Q: Which surface of the target does this nanobody cover?

A: It covers mainly β-strands of the Fusobacterium cell division protein SepF, lying against hydrophobic side chains and pairing with exposed backbone. Every structure and binding effect here, however plausible, is computed rather than measured.

Q: Here are the sequences, each numbered sequentially rather than by an antibody scheme.

SepF: MEKETSIVFLKPKRFEDCDDCVRYVAEDKIVNVNLKDLKEKDARRLYDYVHGAVYVKQAKLIDIGENIFCCVPKNINSEVKYNQGNTSKSNEEEEIIPFAK

Starting nanobody: EVQLLESGGGLVQPGGSLRLSCAASGFTIGSYVMSWVRQAPGKGPEWVSGIQYNDILKYYARSVKGRFTISRDNSKNTLYLQMNSLRAEDTAVYYCARLEVSFDEEISPGNFDYRGQGTLVTVSS

Co-folded model of the target and the binder:
């Protein structure tokens, strides 16, 4: 385990808050980002911005639903659960498909 | 009142298995990020595993990779930690914790909200 594993919950209110998101990703923390307060356009921009940082850090970006995604640093093992009985119109079968809108 | 009650600990030989339980009351565990943390004698708290609300994402410390599995049963409002291939270094008091969502704040095992007394796991031959 990494010493001082930390978890951060962020709810950005404007695109420029992406800098805080990226800083925590760069520090190898578990980062939860709630996009609900952003307009759709800014949410997509912020998501893409953070995704770039996640890629550089070799972290994982996981869509956990309800306009929230989680960045998991490389040194933390993670697994994503597929909901096999939840197939009506769910995007859960497309796990790791980020916000398509 | 929020309560967490850990159980399932005991004395086990190296290589053995135990399943820990954390019975929750006063809140719905399926709506929160939940974690297991352990504290070995004379050491600070060490994060072990976490599970996201709605169970989509589980994560594990490197030290327990492939040996521990976190889960919960929302119908029983109970969190579990299945521990396999136990080693002496797994000896500790294990606590479960609910992670409060306080935006723009960093939280770590030193400031998790522990409500129970923990359950002792001793791995010894």
């Amino acid at each position: 385990m990494e010493k001082e594993t930390s978890i951060v919950f962020l709810k950005p209110k404007r695109f420029e808050d992406c800098d805080d998101c990226v800083r925590y990703v760069a520090e190898d923390k578990i980062v939860n980002v709630n996009l609900k307060d952003l307009k759709e356009k800014d949410a997509r921009r912020l998501y893409d911005y953070v995704h770039g940082a996640v890629y550089v850090k070799q972290a994982k970006l996981i869509d956990i639903g309800e306009n929230i995604f989680c960045c998991v640093p490389k040194n933390i093992n993670s697994e994503v659960k597929y909901n096999q009985g939840n197939t009506s119109k769910s995007n859960e079968e497309e796990e790791i498909i980020p916000f398509a809108k | 009142e929020v309560q967490l009650l850990e159980s399932g600990g005991g004395l086990v030989q190296p290589g053995g298995s135990l399943r820990l339980s954390c019975a929750a009351s006063g809140f719905t565990i399926g709506s929160y990020v939940m974690s297991w943390v352990r504290q070995a004698p004379g050491k600070g708290p060490e994060w072990v595993s976490g599970i996201q609300y709605n169970d989509i994402l589980k994560y594990y410390a490197r030290s327990v990779k492939g040996r521990f599995t976190i889960s919960r049963d929302n119908s029983k409002n109970t969190l579990y930690l299945q521990m396999n291939s136990l080693r002496a270094e797994d000896t500790a008091v294990y606590y479960c914790a609910r992670l409060e969502v306080s935006f723009d704040e960093e939280i770590s095992p030193g400031n998790f909200d522990y409500r129970g007394q923990g359950t002792l796991v001793t791995v010894s031959s």

Mutations are always in the nanobody, and the residues they touch are SepF's. Each mutant is compared with the baseline, the best design so far.

The first carries I56L, Y59R, S102V and S108D. In CDR2, I56 touches I64 and pairs with K81's backbone, while Y59 rests on I30 and S78. Both CDR3 serines only graze SepF. What happens?

A: It is predicted to bind far more weakly. No reliable pose emerges, so contacts cannot explain why.

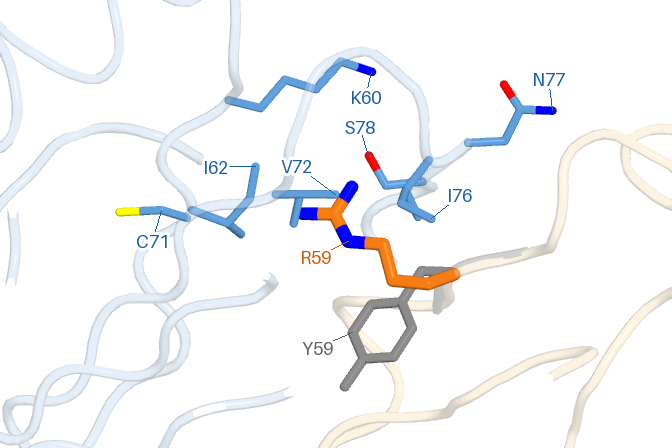
Y59R is overlaid on the earlier pose, with the old side chain gray, the new orange, and SepF residues including I76 and S78 blue. Dashes in these pictures mark polar contacts in a single prediction; the text goes by what most predictions agree on, which may be fewer bonds.

Q: What about Q52Y and Y53P in CDR2? Q52 hydrogen-bonds to N32 and touches I64; Y53 lies against I64 and I68.

A: This pair is predicted to bind more tightly and becomes the baseline. Y52 both bonds to and packs against N32, while P53 makes no lasting contact. The ring may add packing and proline may stiffen the loop, but their effects are not separated.

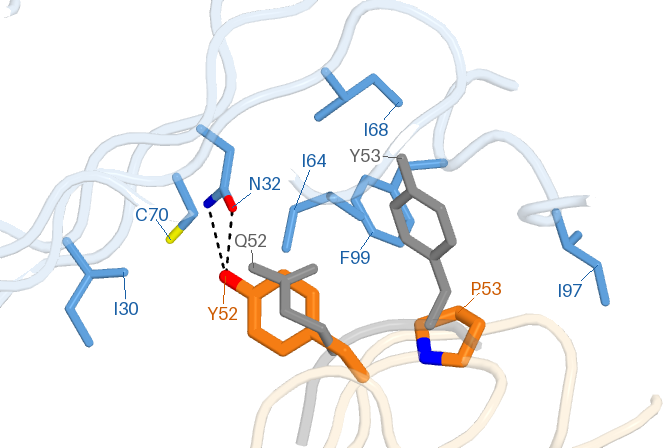
Q52Y and Y53P appear with SepF N32, I64 and I68.

Q: And P53D, L57H, V101I and F103V? P53 lacks steady contact, L57 sits on I62, I64 and C70, V101 touches F9, and F103 spans F9, L10, K11 and N34.

A: They are predicted to destabilize the complex greatly, leaving no trustworthy pose. Polar histidine may suit L57's hydrophobic patch poorly.

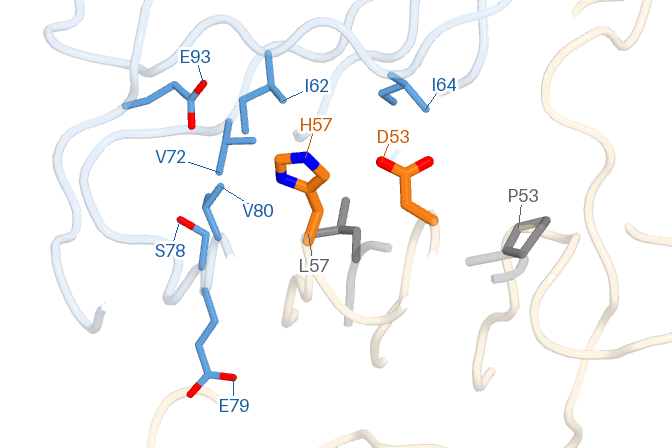
L57H and P53D appear with SepF I62, I64 and V72.

Q: Next come Y52F, L57F, K58I and I107V. Y52 bonds to N32, L57 occupies that patch, and K58 and I107 pair with the backbones of E79 and I7, respectively.

A: Much weaker binding is predicted, with uncertain placement. Losing the hydroxyl or crowding the patch could contribute.

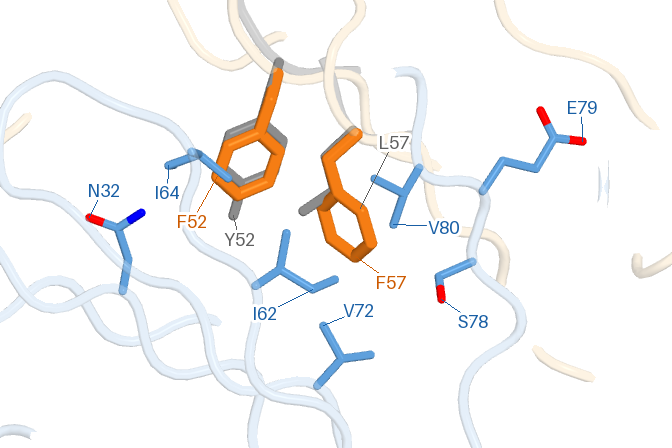
L57F and Y52F appear with SepF N32, I62 and I64.

Q: How about G30T and V33I in CDR1, with I56V and L99W? G30 has no steady partner, V33 grazes F9, I56 meets I64 and K81, and L99 covers I7 and F9.

A: This mutant is predicted to bind much more weakly. I33 packs against F9 and V56 keeps its partners, but W99 loses I7, and nanobody D104 loses its backbone bond to F9. Added bulk may displace CDR3.

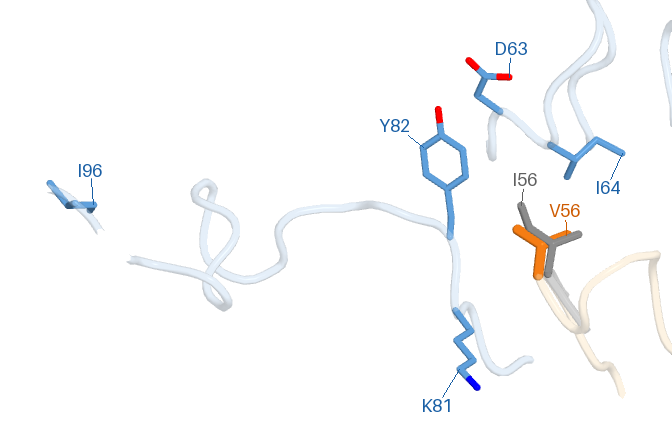
I56V appears with SepF I64 and K81.

Q: What of Y52Q and F103M, where Y52 engages N32 and F103 covers F9 through K11 and N34?

A: The pair is predicted to destabilize the complex. Q52 still bonds to N32 but packs against I64, and M103 only brushes F9 and L10. Lost aromatic packing is a likely cause.

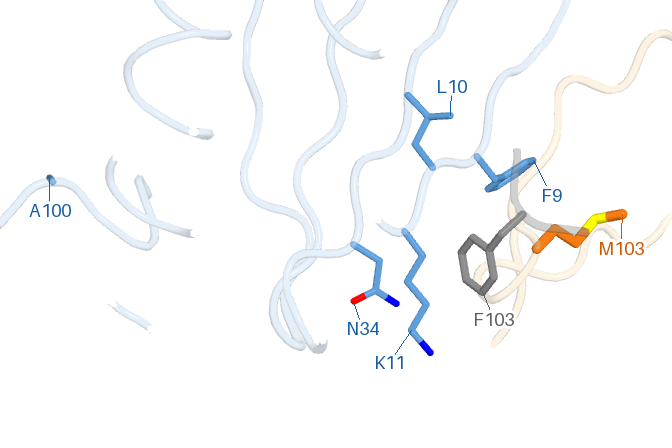
F103M appears with SepF F9, L10 and K11.

Q: Consider Y52F, L99F, V101E and S108G. Y52 bonds to N32, L99 touches I7 and F9, V101 touches F9, and S108 skims E4 and S6.

A: Predicted binding is far weaker. F52 touches I64 without the N32 bond, F99 retains only F9, and E101 and G108 scarcely reach SepF. The missing hydroxyl and a charge beside SepF's F9 may both cost.

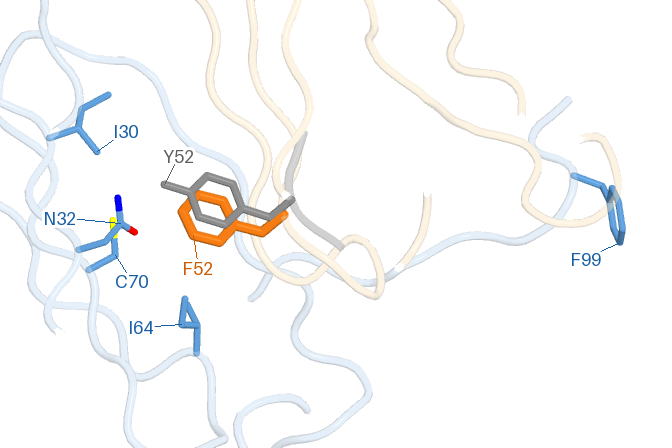
Y52F appears with SepF N32 and I64.

Q: And S31D, I56R, L99I and F112L? I56 meets I64 and K81, L99 meets I7 and F9, and the others lack steady contacts.

A: Together they are predicted to stabilize the complex, and all carry forward. R56 keeps the old contacts and adds hydrogen bonds to the backbones of D63 and K81. I99 touches F9, while D31 and L112 stay clear. Arginine's long reach to backbone oxygens plausibly helps, though it is not isolated.

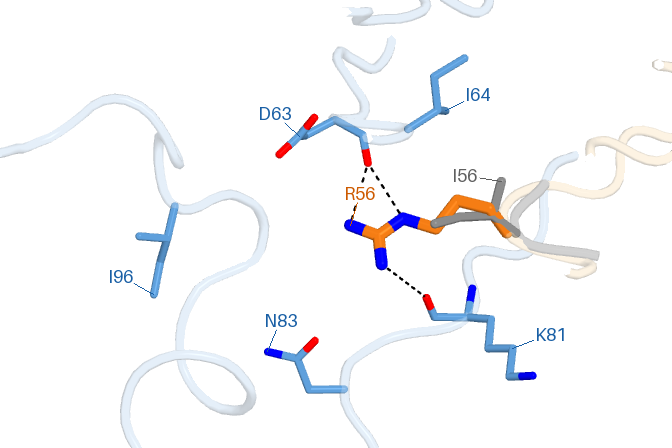
I56R appears with SepF D63, I64 and K81.

Q: What follows from D55Q and P109K? D55 grazes K81, and P109 rests on E4.

A: The mutant is predicted to bind far more weakly and has no dependable pose. Such modest contacts do not explain that; loop shape might.

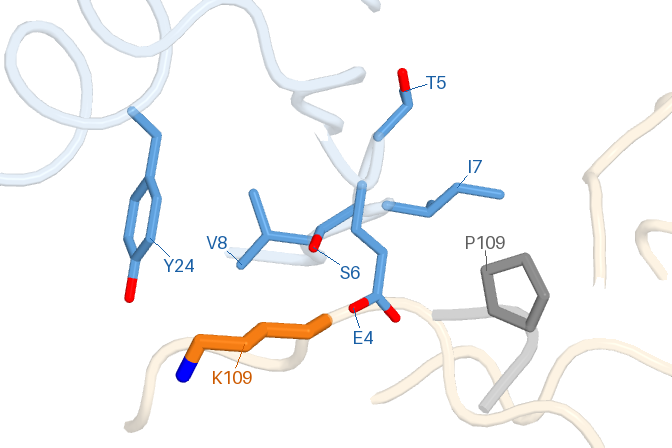
P109K is overlaid on the earlier pose, with SepF E4, T5 and S6.

Q: Take S102W and P109H instead, with S102 skimming F9 and P109 on E4.

A: These are predicted to destabilize the complex severely. The pose moves: H109 meets S6, W102 finds no steady partner, and nanobody V101 and D104 lose their F9 contacts. Proline may help hold CDR3 in register.

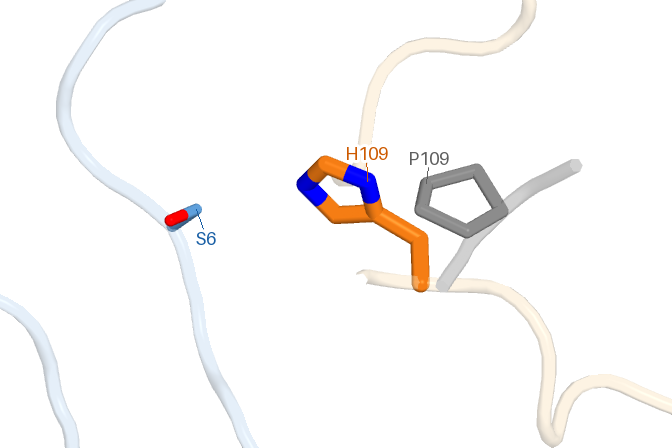
P109H appears with SepF S6, the old binder overlaid on the new pose.

Q: How do L57H and I107T fare? L57 covers I62, I64 and C70; I107 pairs with I7 and packs against I7 and F9.

A: Binding is predicted to be much weaker, with no convincing pose. Both mutations add polarity where SepF probably prefers hydrocarbon.

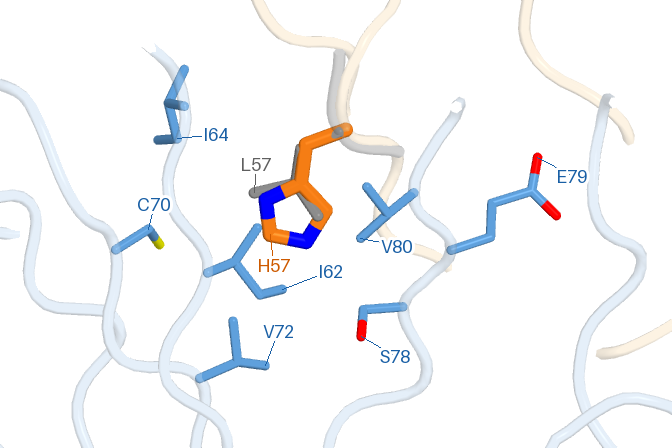
L57H appears with SepF I62, I64 and C70.

Q: And R56Y with E106L? R56 bonds to D63 and K81. E106 bonds to S6 and forms a salt bridge with K29, though it lies near negatively charged E27.

A: This mutant is predicted to bind more weakly. Y56 keeps the backbone pairing and touches I64 and V80; L106 touches S6, V8, Y24 and K29. The added packing apparently cannot repay the lost polar bonds.

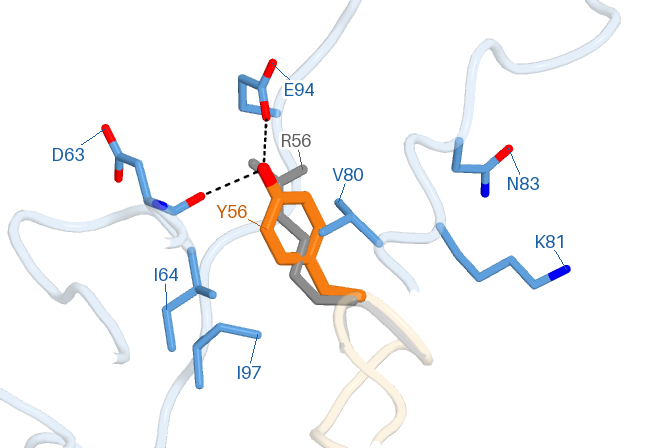
R56Y appears with SepF D63, I64, V80 and K81.

Q: What about F103Y and D104G? F103 covers F9 through K11, and D104 pairs with F9's backbone.

A: Predicted binding is essentially unchanged, so the baseline stays. Y103 keeps that packing and adds a hydrogen bond to N34. G104 preserves the pairing, which needs no side chain.

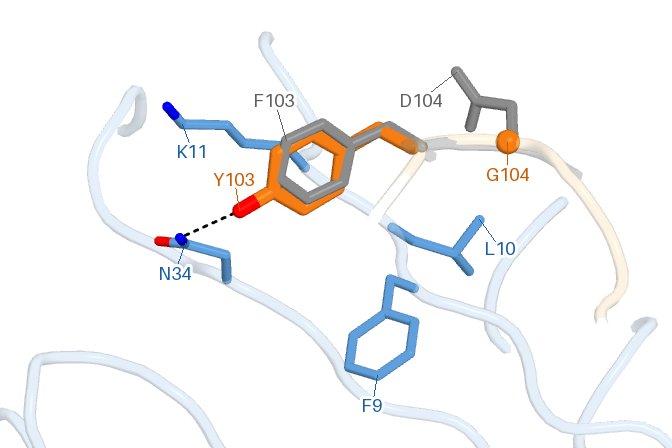
F103Y and D104G appear with SepF F9, K11 and N34.

Q: Suppose D104G, at that same backbone pairing, comes with D113A, at a CDR3 position without steady contact?

A: The combination is predicted to bind more tightly and becomes the baseline. G104 keeps its bond and A113 stays clear, while nanobody D31 and Y32 gain SepF P98, and V33 gains SepF F99. Removing the acids may let the loops settle differently, but neither mutation is isolated.

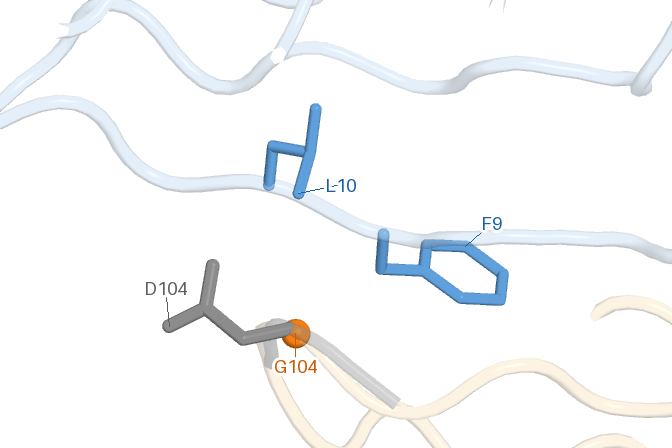
D104G appears with SepF F9 and L10.

Q: Then Y32R and I107D? Y32 touches P98, and I107 lies on I7 and F9.

A: They are predicted to destabilize the complex sharply. D107 keeps its backbone bond but loses the packing, and CDR1, including R32, releases SepF P98 and F99. Charges probably suit these nonpolar surfaces badly.

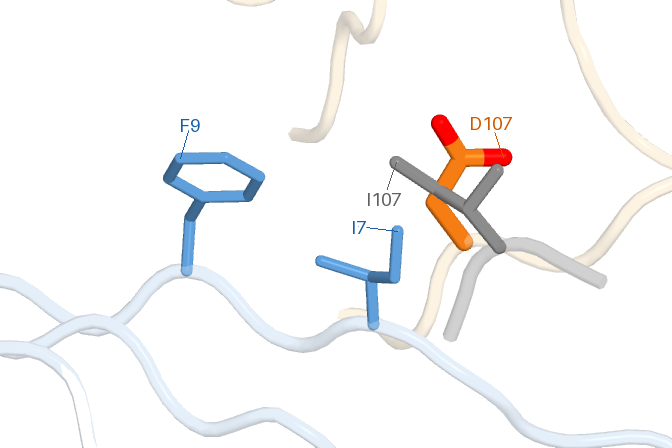
I107D appears with SepF I7 and F9.

Q: What do V33F and R56K do? V33 touches F99; R56 touches I64 and bonds to D63 and K81.

A: Far weaker binding is predicted. F33 meets F9 instead, the CDR1 contacts with P98 vanish, and K56 retains only I64. Lysine may not reproduce arginine's bonding geometry, and phenylalanine may be too bulky.

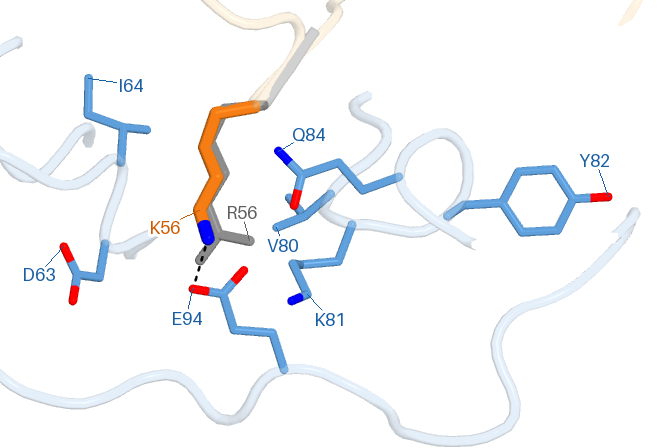
R56K appears with SepF D63, I64 and K81.

Q: And L57I with V101G? L57 covers I62, I64 and C70, while V101 touches F9 and F99.

A: This pair is predicted to bind much more weakly. I57 keeps the same partners, but G101 loses its own, and CDR1 again releases P98 and F99. That suggests valine's loss matters, without clearing isoleucine.

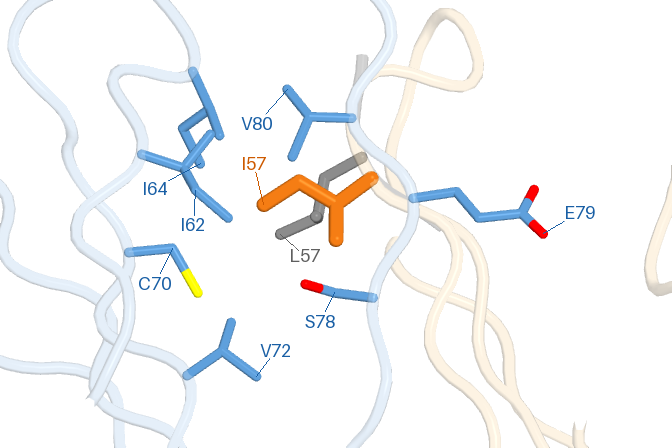
L57I appears with SepF I62, I64 and C70.

Q: How about R56K and I99R, with R56 bonding to D63 and K81 and I99 resting on F9?

A: They are predicted to destabilize the complex heavily, and the pose is unresolved. Losing arginine's bonds or burying a charge against F9 could be responsible.

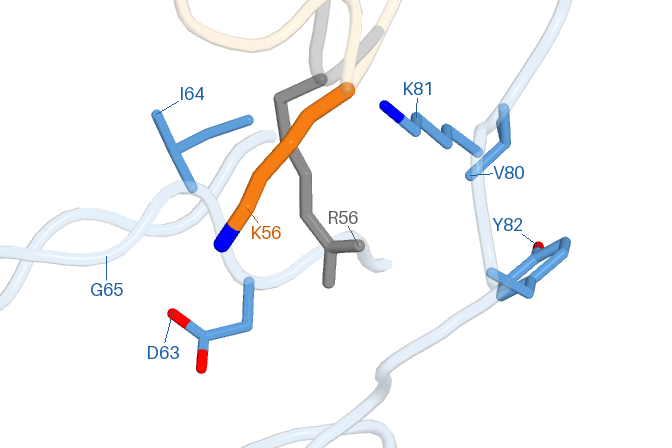
R56K appears with SepF D63, G65 and K81.

Q: Which design is best overall?

A: The one carrying S31D, Q52Y, Y53P, I56R, L99I, D104G, F112L and D113A. It is predicted to bind far more tightly than the start, with a confidently modelled interface.

Final nanobody: EVQLLESGGGLVQPGGSLRLSCAASGFTIGDYVMSWVRQAPGKGPEWVSGIYPNDRLKYYARSVKGRFTISRDNSKNTLYLQMNSLRAEDTAVYYCARIEVSFGEEISPGNLAYRGQGTLVTVSS

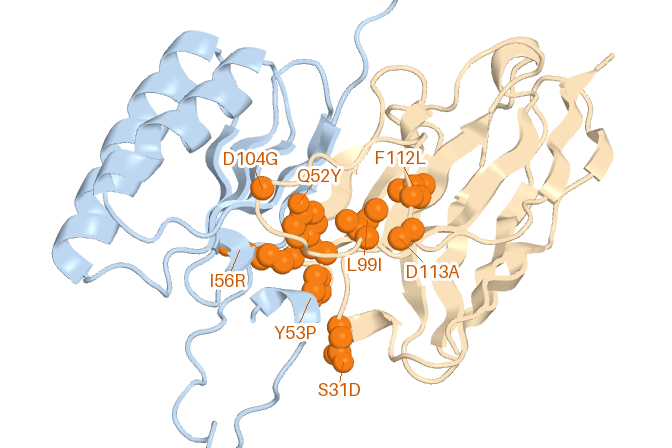
The final complex shows SepF pale blue, the nanobody pale orange, and side chains differing from the start as orange spheres.

Q: So what does SepF want from a binder?

A: The predictions favor backbone pairing on two fronts: nanobody positions 56, 58 and 60 with SepF K81, E79 and N77, and positions 104 and 107 with F9 and I7.

In CDR2, they favor tyrosine at 52 for N32, arginine at 56 for backbone oxygens, and leucine at 57 for the hydrophobic patch. In CDR3, they favor medium aliphatic side chains at 99, 101 and 107 around F9, an aromatic at 103, glutamate at 106 for S6 and K29, and proline at 109; glycine suffices at 104. In CDR1, tyrosine at 32 and valine at 33 suit SepF P98 and F99.

They disfavor polar or charged groups on the hydrophobic patches, large rings at 33, 57 or 99, and lysine at 56. Because the mutations come in groups, each single-position preference remains an inference.